Substitutions in a nanobody against hydroxymethylpyrimidine kinase

The target is hydroxymethylpyrimidine kinase from Pseudomonadota: MTGCGKRPVCLTIGGSDSCGGAGIQADLRVFEVLGAEGCSATTALTAQNPSTITRIEAVSLAQLDAEIHAIFDYYDVAVVKTGMLVDAEHVALISALLDQLHKGPLIIDPVMISSSGKTLLDIGGVDALMHALMPQATLITPNLDEAAHLLGEAVDDPVVAVAKLAEQLNCAVLLKGGHGDGDTLLDLLCDGDGEISRFSHLRQIWDADQCHGTGCRLASAVAANLALGMSLTQAVENSVAFLQAT

The starting nanobody, numbered sequentially along the chain: QVQLVESGGGLVQTGGSLRLSCAASGRTRSIHAMGWFRQAPGKEREFVSSILVRSGKTFYANSVKGRFTISRDNAKNTVYLQMNSLKAEDTAVYYCAATLSYVSEAVRVSNFKYWGQGTQVTVSS

In silico complex, binder last:
């Protein structure tokens, strides 16, 4: 932590969402609301609303490299959160830069498919994510579908799945959106020591605009709460509560 | 999943020095923090010093600041505690500890899941 009275800096690396419900726009708002200073580096520009994505334009590797350096050359970045990473080449660049420049927590939202159903990271990109970036992660925040993809098998029991993922990936995993009792959903955190925490919240009947961005907002809230000095479990608890209040 | 083996304890005169070592094995790439705690007879285990693996940030109990230095050899997954200007009250069993879980300040017993068997340090006049 630098300077008395300064807010900690969080960096989001991800896609620009034209509707603002997800992507770096949503992350920056979450950072601000929770009391962190927000910075961003853009991996792609997306033309989207909650129902559809009509165009994706990848940001060049040179531009992404320059944006990340611009932030690290000036700021003491407390926490980095990643979202949409485009492809294996972008993942590889980001992985190399963070290994060199960032010594604090890294939160990976392993974005593979958009809320509207569009593939955002192909098999080669997922492979690069798992082998190059995830070894640096403090926390990975998959939903059930992403967890199945990372495991290479269906998720039958989310408690077993989150523990298996944490062991396979050698980092903490927050598995989002499991089934709880009745009308509840269950988010499960398996920390680096293998201890599992449970976070129940009410199942909500949401339309597309209400659902859009909930996953990325959870990950960015965790990043902000870690930057503020919370333990991982406290950061997850506060972040789940934050999303329920908003 | 992580095993910790301390060495370097022993008997030393007041004012002397000792260097403790703790070698980690097992899932060492996942270690987030390592540290040293101590326990004197009849007392609770207390924090001495710790280091965060990725950032290298170090922490010290007030009673040892300026006398003890923690360091780590990344290549060997080994943490060291250099103890100088030893006093009688430093007499204790010293335990190495590790956690695979993220903490911003690794200074409490509850932060650590993995523990060594301990090494005795005795400071005589």
């Amino acid at each position: 932590m630098t300077g008395c009275g300064k807010r900690p800096v969080c960096l989001t690396i991800g896609g620009s969402d034209s509707c603002g419900g997800a992507g770096i726009q949503a992350d920056l708002r979450v950072f601000e609301v929770l009391g962190a200073e927000g910075c961003s580096a853009t991996t792609a520009l997306t033309a989207q609303n909650p129902s559809t994505i009509t165009r994706i334009e990848a940001v060049s590797l040179a531009q992404l490299d320059a944006e990340i350096h611009a932030i690290f050359d000036y700021y003491d970045v407390a926490v980095v959160k990643t979202g949409m990473l485009v492809d294996a080449e972008h993942v590889a660049l980001i992985s190399a830069l963070l290994d060199q420049l960032h010594k604090g927590p890294l939160i990976i939202d392993p974005v593979m498919i958009s809320s509207s159903g569009k593939t955002l990271l192909d098999i080669g990109g997922v492979d690069a994510l798992m082998h190059a970036l995830m070894p640096q992660a403090t926390l990975i925040t998959p939903n059930l579908d992403e967890a199945a993809h990372l495991l290479g098998e269906a998720v039958d029991d989310p408690v077993v799945a989150v523990a298996k993922l944490a062991e396979q990936l050698n980092c903490a995993v927050l598995l989002k959106g499991g089934h709880g009792d009745g009308d509840t959903l269950l988010d499960l955190l398996c920390d680096g020591d293998g201890e599992i925490s449970r976070f129940s919240h009410l199942r909500q009947i949401w339309d597309a605009d209400q659902c859009h961005g909930t996953g990325c907002r959870l990950a960015s809230a965790v990043a902000a709460n870690l930057a503020l000095g919370m333990s991982l479990t406290q950061a997850v608890e506060n972040s789940v509560a934050f999303l329920q209040a908003t | 999943q992580v095993q910790l083996v301390e060495s370097g304890g022993g008997l030393v005169q007041t004012g002397g020095s000792l260097r403790l070592s703790c070698a980690a094995s097992g899932r060492t790439r996942s270690i987030h923090a390592m540290g040293w705690f101590r326990q004197a007879p009849g007392k609770e285990r207390e924090f001495v010093s710790s280091i965060l693996v990725r950032s290298g940030k170090t922490f010290y109990a007030n009673s040892v600041k300026g006398r003890f230095t923690i360091s780590r050899d990344n290549a060997k997954n080994t943490v060291y505690l250099q103890m100088n200007s030893l006093k009688a009250e430093d007499t204790a069993v010293y335990y190495c500890a590790a956690t695979l879980s993220y903490v911003s300040e690794a200074v409490r017993v509850s932060n650590f899941k993995y523990w060594g068997q301990g090494t005795q340090v005795t400071v005589s006049s």

All structures and binding outcomes here are computed predictions, not measurements.

Problem 1. In the binder's CDR3, K113 lies against target D193 and hydrogen-bonds to its backbone, while Y114 grazes it. What does K113R+Y114I do?

Solution. The variant is predicted to bind far more weakly, with no reliable placement on the target. Arginine keeps the charge but changes shape, and isoleucine loses the ring; either could be responsible.

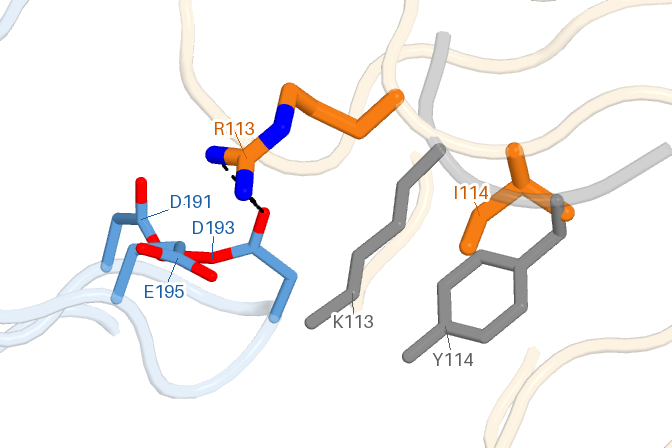
K113R+Y114I near target D191, D193 and E195, with old side chains gray, new ones orange and target residues blue. Here and below, any dashes link polar atoms that lie close in one sampled model; the text follows the consensus of the predictions, so the two can differ.

Problem 2. Binder R27 in CDR1 hydrogen-bonds to target N170. In CDR3, Y102 rests against target P105, T138 and L226, and S104 bonds to the target's G229 backbone. How does R27Q+Y102F+S104A fare?

Solution. Predicted affinity decreases sharply, and the pose becomes uncertain. A charge and two hydroxyls disappear together, so their costs cannot be separated.

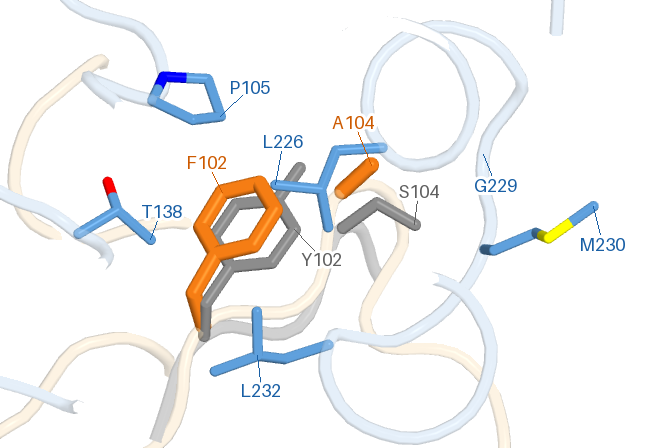
Y102F+S104A with target P105, T138, L226 and G229.

Problem 3. In CDR1, binder R29 has no steady contact and S30 hydrogen-bonds to target N170. What follows from R29L+S30N+Y102L, which also replaces the ring beside target P105 and L226?

Solution. The variant ranks far below the incumbent, the best design so far, and has no dependable pose. Leucine is hydrophobic but may cover that patch less well than a flat ring.

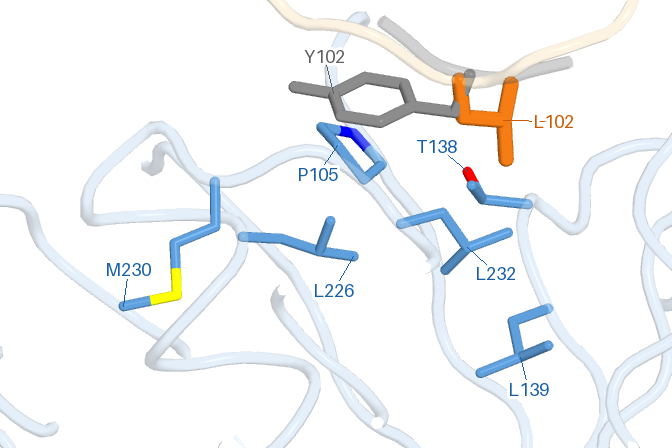
Y102L overlaid on the incumbent's pose, near target P105, T138 and L226.

Problem 4. In CDR2, binder R54 bonds to the target's H102 backbone and leans on target K103, which S55 brushes. CDR3's L100 lies against target G192 and D193, with a backbone bond to the latter. What does R54F+S55R+L100R do?

Solution. The predicted effect is strongly negative, leaving no trustworthy pose. Phenylalanine cannot donate arginine's hydrogen bond, and R55 may bring a repelling charge near target K103.

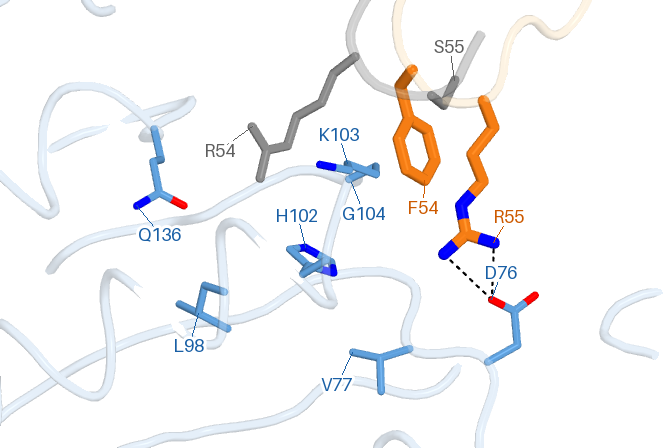
R54F+S55R with target H102, K103 and Q136.

Problem 5. R27N+Y102T shortens the binder side chains that reach target N170 and the patch around target P105. Where does it rank?

Solution. It ranks far lower, and its position on the target is unresolved. Both replacements may be too short to maintain those contacts.

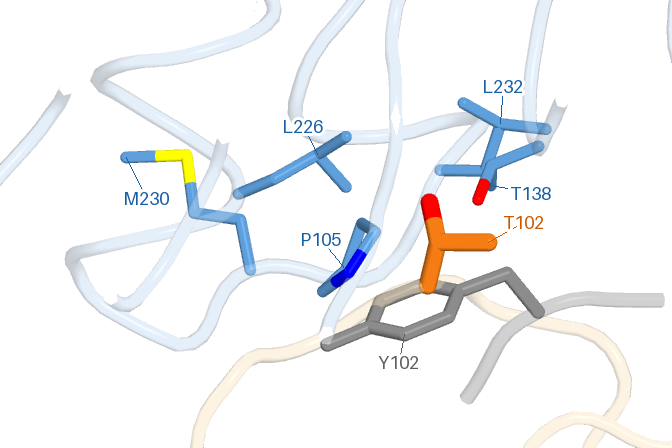
Y102T with target P105, T138 and L226.

Problem 6. R29T+R54H+S104T changes a binder arginine without steady contacts and the residues bonding to the backbone of target H102 and G229. What happens?

Solution. The modelled interaction gets much weaker, with no settled pose. Histidine and threonine can still form hydrogen bonds, but shorter reach or added branching might spoil the geometry.

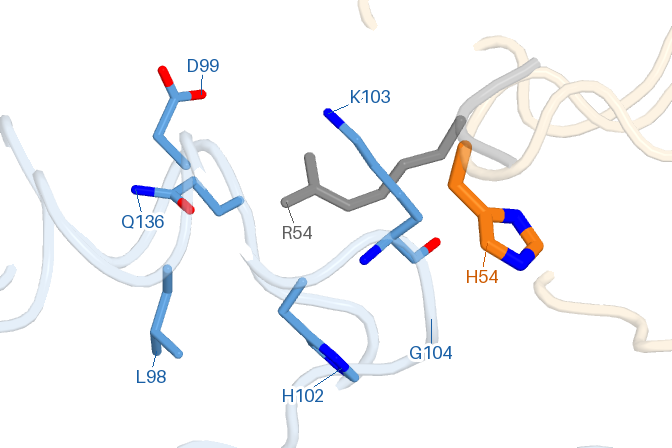
R54H overlaid on the incumbent's pose, near target L98, H102 and K103.

Problem 7. Binder M34, in CDR1, has no steady target contact, and S55 only skims target K103. What is the effect of M34D+S55P?

Solution. Predicted affinity falls steeply and no credible pose emerges, which these contacts do not explain. Position 34 usually faces a nanobody's core, where a charge could disturb the fold, and proline may distort CDR2.

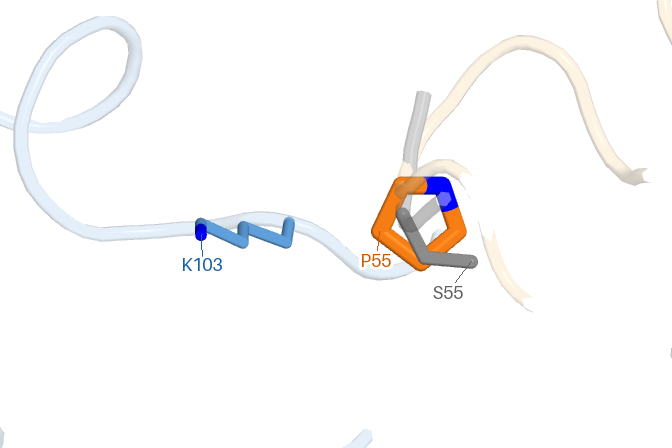
S55P beside target K103.

Problem 8. In CDR3, binder S101 hydrogen-bonds to target D191 and D193 and to the backbone of target G192 and D193. S104 bonds to the target's G229 backbone. How does S101D+S104E compare?

Solution. It is predicted to bind much more weakly and cannot be placed reliably. Position 101 trades a hydrogen-bond donor for a negative charge beside two aspartates, making repulsion a plausible cause.

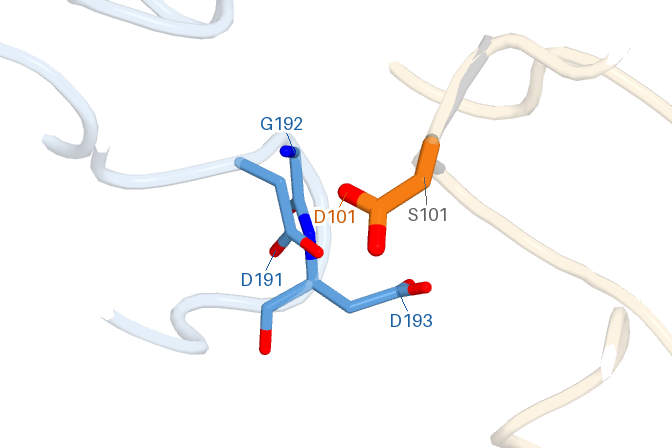
S101D overlaid on the incumbent's pose, near target D191, G192 and D193.

Problem 9. Binder R27 and S30 both hydrogen-bond to target N170, while S55 grazes target K103. What does R27E+S30Y+S55G do?

Solution. The predicted effect is heavily negative, and the pose is uncertain. Glutamate may be repelled by nearby target E167, and tyrosine may crowd the N170 loop.

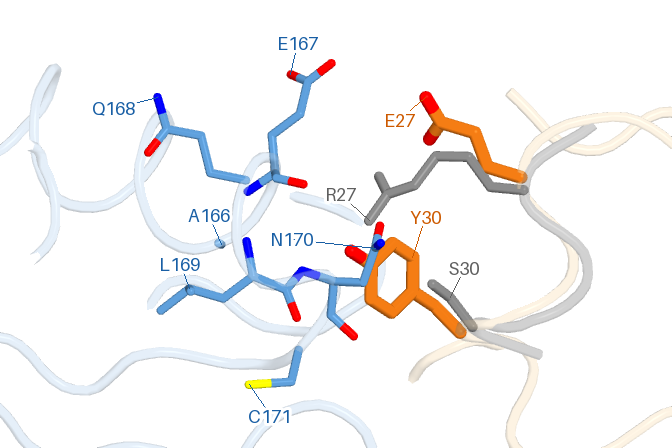
R27E+S30Y overlaid on the incumbent's pose, near target E167 and N170.

Problem 10. S30Y+S101G replaces the binder serines that bond to target N170 and to target D191 through D193. Where does it rank?

Solution. It ranks much lower, without a dependable pose. Glycine has no hydroxyl to offer the aspartates, though the bulk at position 30 could also be responsible.

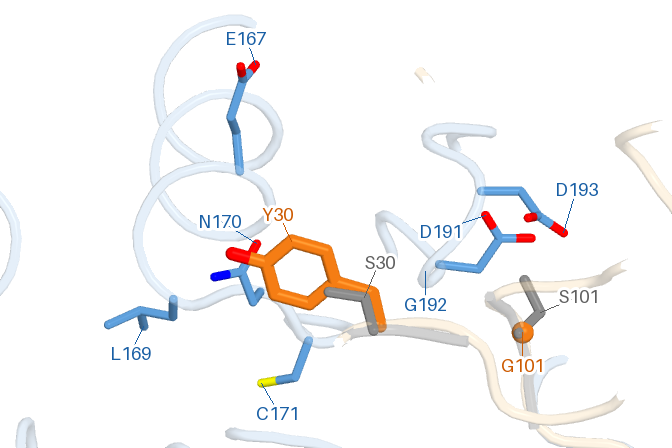
S30Y+S101G overlaid on the incumbent's pose, near target N170, D191 and D193.

Problem 11. S30Y+Y102D alters the binder's contacts with target N170 and with target P105, T138 and L226. What happens?

Solution. The modelled interaction gets far weaker, and no convincing pose is found. A small charged group probably suits this largely nonpolar patch poorly, although S30Y clouds the attribution.

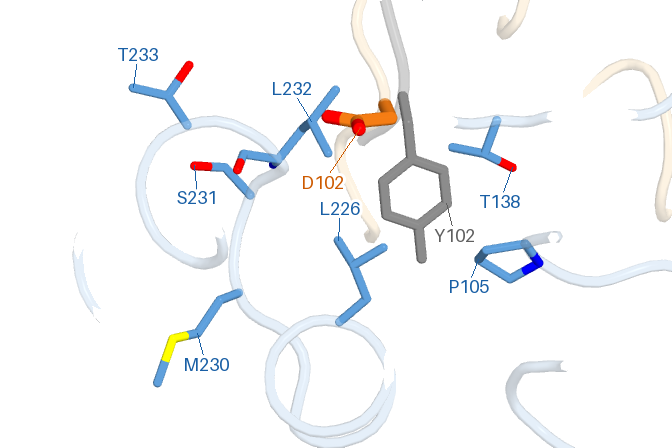
Y102D overlaid on the incumbent's pose, near target P105, T138 and L226.

Problem 12. Binder S30 hydrogen-bonds to target N170, and Y114 only brushes target D193. How does S30G+Y114H fare?

Solution. Predicted affinity increases, and this variant becomes the incumbent. H114 hydrogen-bonds to target D193, while G30 merely grazes target N170. Binder R27 gains bonds to the backbone of target A166 and G192. Binder S101 trades its bond to target G192 for a backbone bond to target D193, and binder K113 loses its backbone bond there. Histidine may be better placed to pair with the aspartate, and glycine may let CDR1 settle, but neither substitution is isolated.

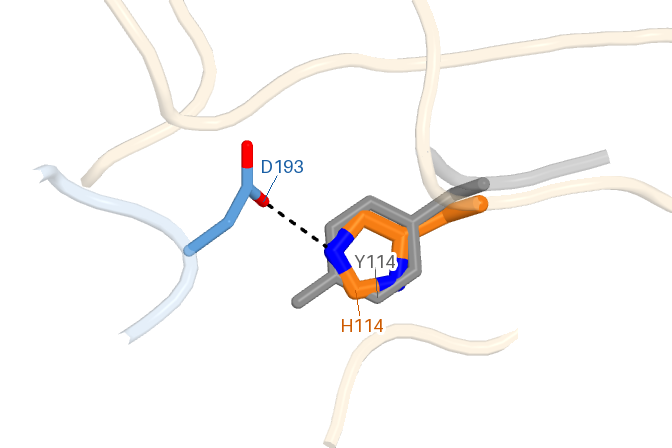
Y114H beside target D193.

Problem 13. In the incumbent, L100 lies against target G192 and D193, and S104 now has no steady contact. What does L100R+S104P do?

Solution. Predicted affinity is essentially unchanged, so the incumbent stays. R100 keeps the leucine's contacts and adds hydrogen bonds to target N170 and the G192 backbone, while P104 nestles against target M230. Binder R27 gains a salt bridge with target E167 but loses its bonds to target A166 and G192, and binder S101 loses its added bond to target D193. Gains and losses may cancel.

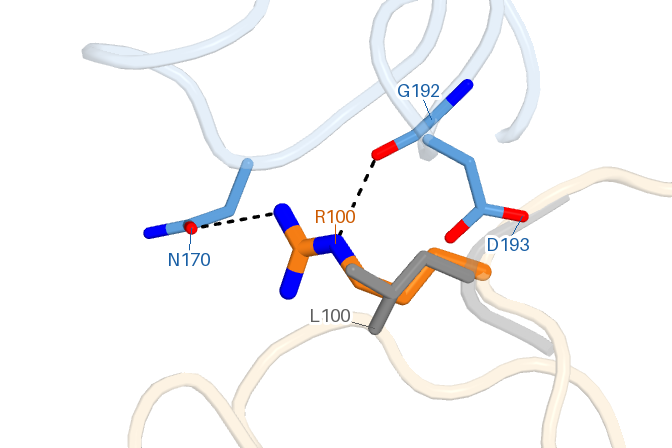
L100R with target N170, G192 and D193.

Problem 14. Binder L100 rests against target G192 and D193, and K113 against target D193. How does L100F+K113R compare?

Solution. The variant is predicted to bind more weakly. F100 makes the same contacts as leucine, and R113 adds a salt bridge with target E195. Binder R29 gains a backbone bond to target N170, while R27 loses its bond to target A166. These contacts do not clearly explain the decline, and a new salt bridge evidently guarantees nothing.

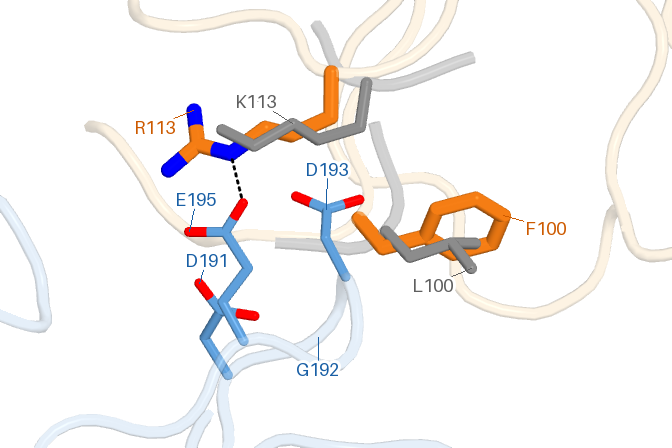
L100F+K113R with target G192, D193 and E195.

Problem 15. Binder L100 contacts target G192 and D193, while V103 and S104, also in CDR3, have no steady partners. What does L100R+V103D+S104P do?

Solution. The modelled interaction gets stronger, and all three substitutions join the incumbent. R100 bonds to target N170 and G192 and forms a salt bridge with target D193. P104 meets target M230, binder Y102 extends to target L232, and binder R29 leans on target N170, though R27 loses its bonds to target A166 and G192. Only V103D separates this variant from that of Problem 13, so it makes the difference in this setting. Since D103 just skims target S231, it may act indirectly by positioning CDR3.

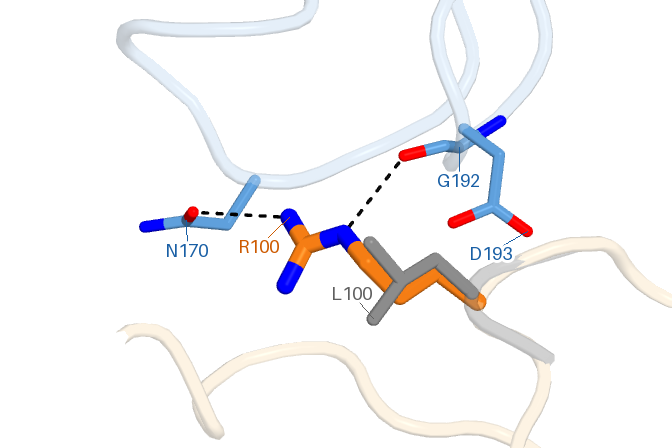
L100R with target N170, G192 and D193.

Problem 16. Binder R27 now bonds to target N170 and the E167 backbone, and Y102 covers target P105, T138, L226 and L232. Where does R27V+Y102P rank?

Solution. It ranks far lower, with no reliable pose. Valine's side chain cannot form hydrogen bonds, and proline removes the aromatic ring while constraining the loop; both could contribute.

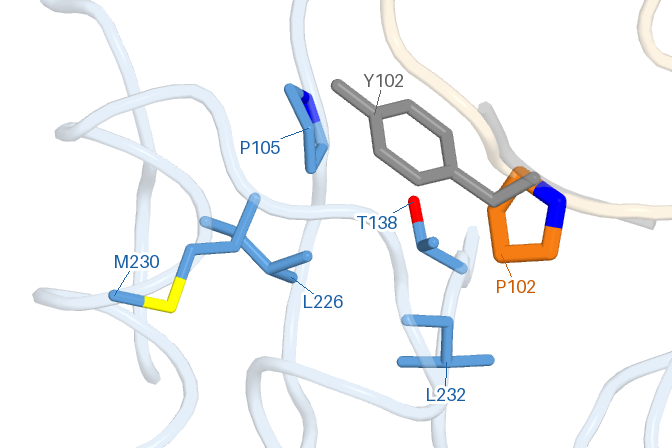
Y102P overlaid on the incumbent's pose, near target P105, L226 and L232.

The best design carries S30G+L100R+V103D+S104P+Y114H and is predicted to bind far more tightly than the start, with moderate confidence in its interface. Its sequence is: QVQLVESGGGLVQTGGSLRLSCAASGRTRGIHAMGWFRQAPGKEREFVSSILVRSGKTFYANSVKGRFTISRDNAKNTVYLQMNSLKAEDTAVYYCAATRSYDPEAVRVSNFKHWGQGTQVTVSS

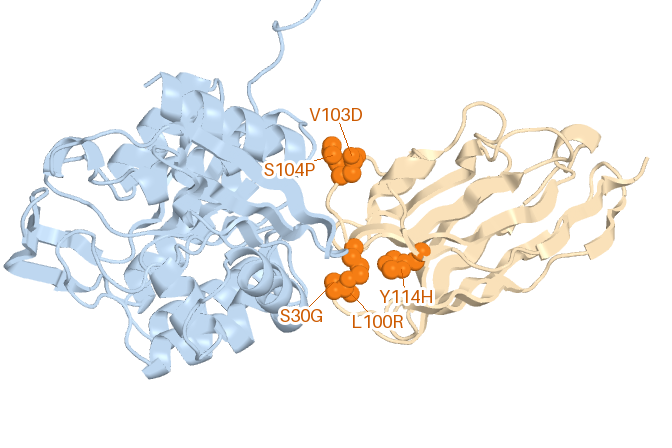
The final complex, with the target pale blue, the binder pale orange and side chains that differ from the start as orange spheres.

The predictions favor hydrogen-bond donors and positive charge around the target's acidic D191 to E195 stretch, supplied by binder T99, R100, S101, K113 and H114. They also favor tyrosine at binder 102 against target P105, T138, L226 and L232, followed by aspartate at 103 and, in that combination, proline at 104 against target M230. Long arginines flank this core, with binder R27 reaching target E167 and N170, and binder R54 reaching target L98, H102, K103 and Q136.

The predictions argue against replacing binder R27, R54 or Y102, removing the hydroxyl or adding an acid at 101, putting tyrosine at 30, or using arginine at 113. Each of these was tried only alongside other substitutions, so the individual warnings remain inferences.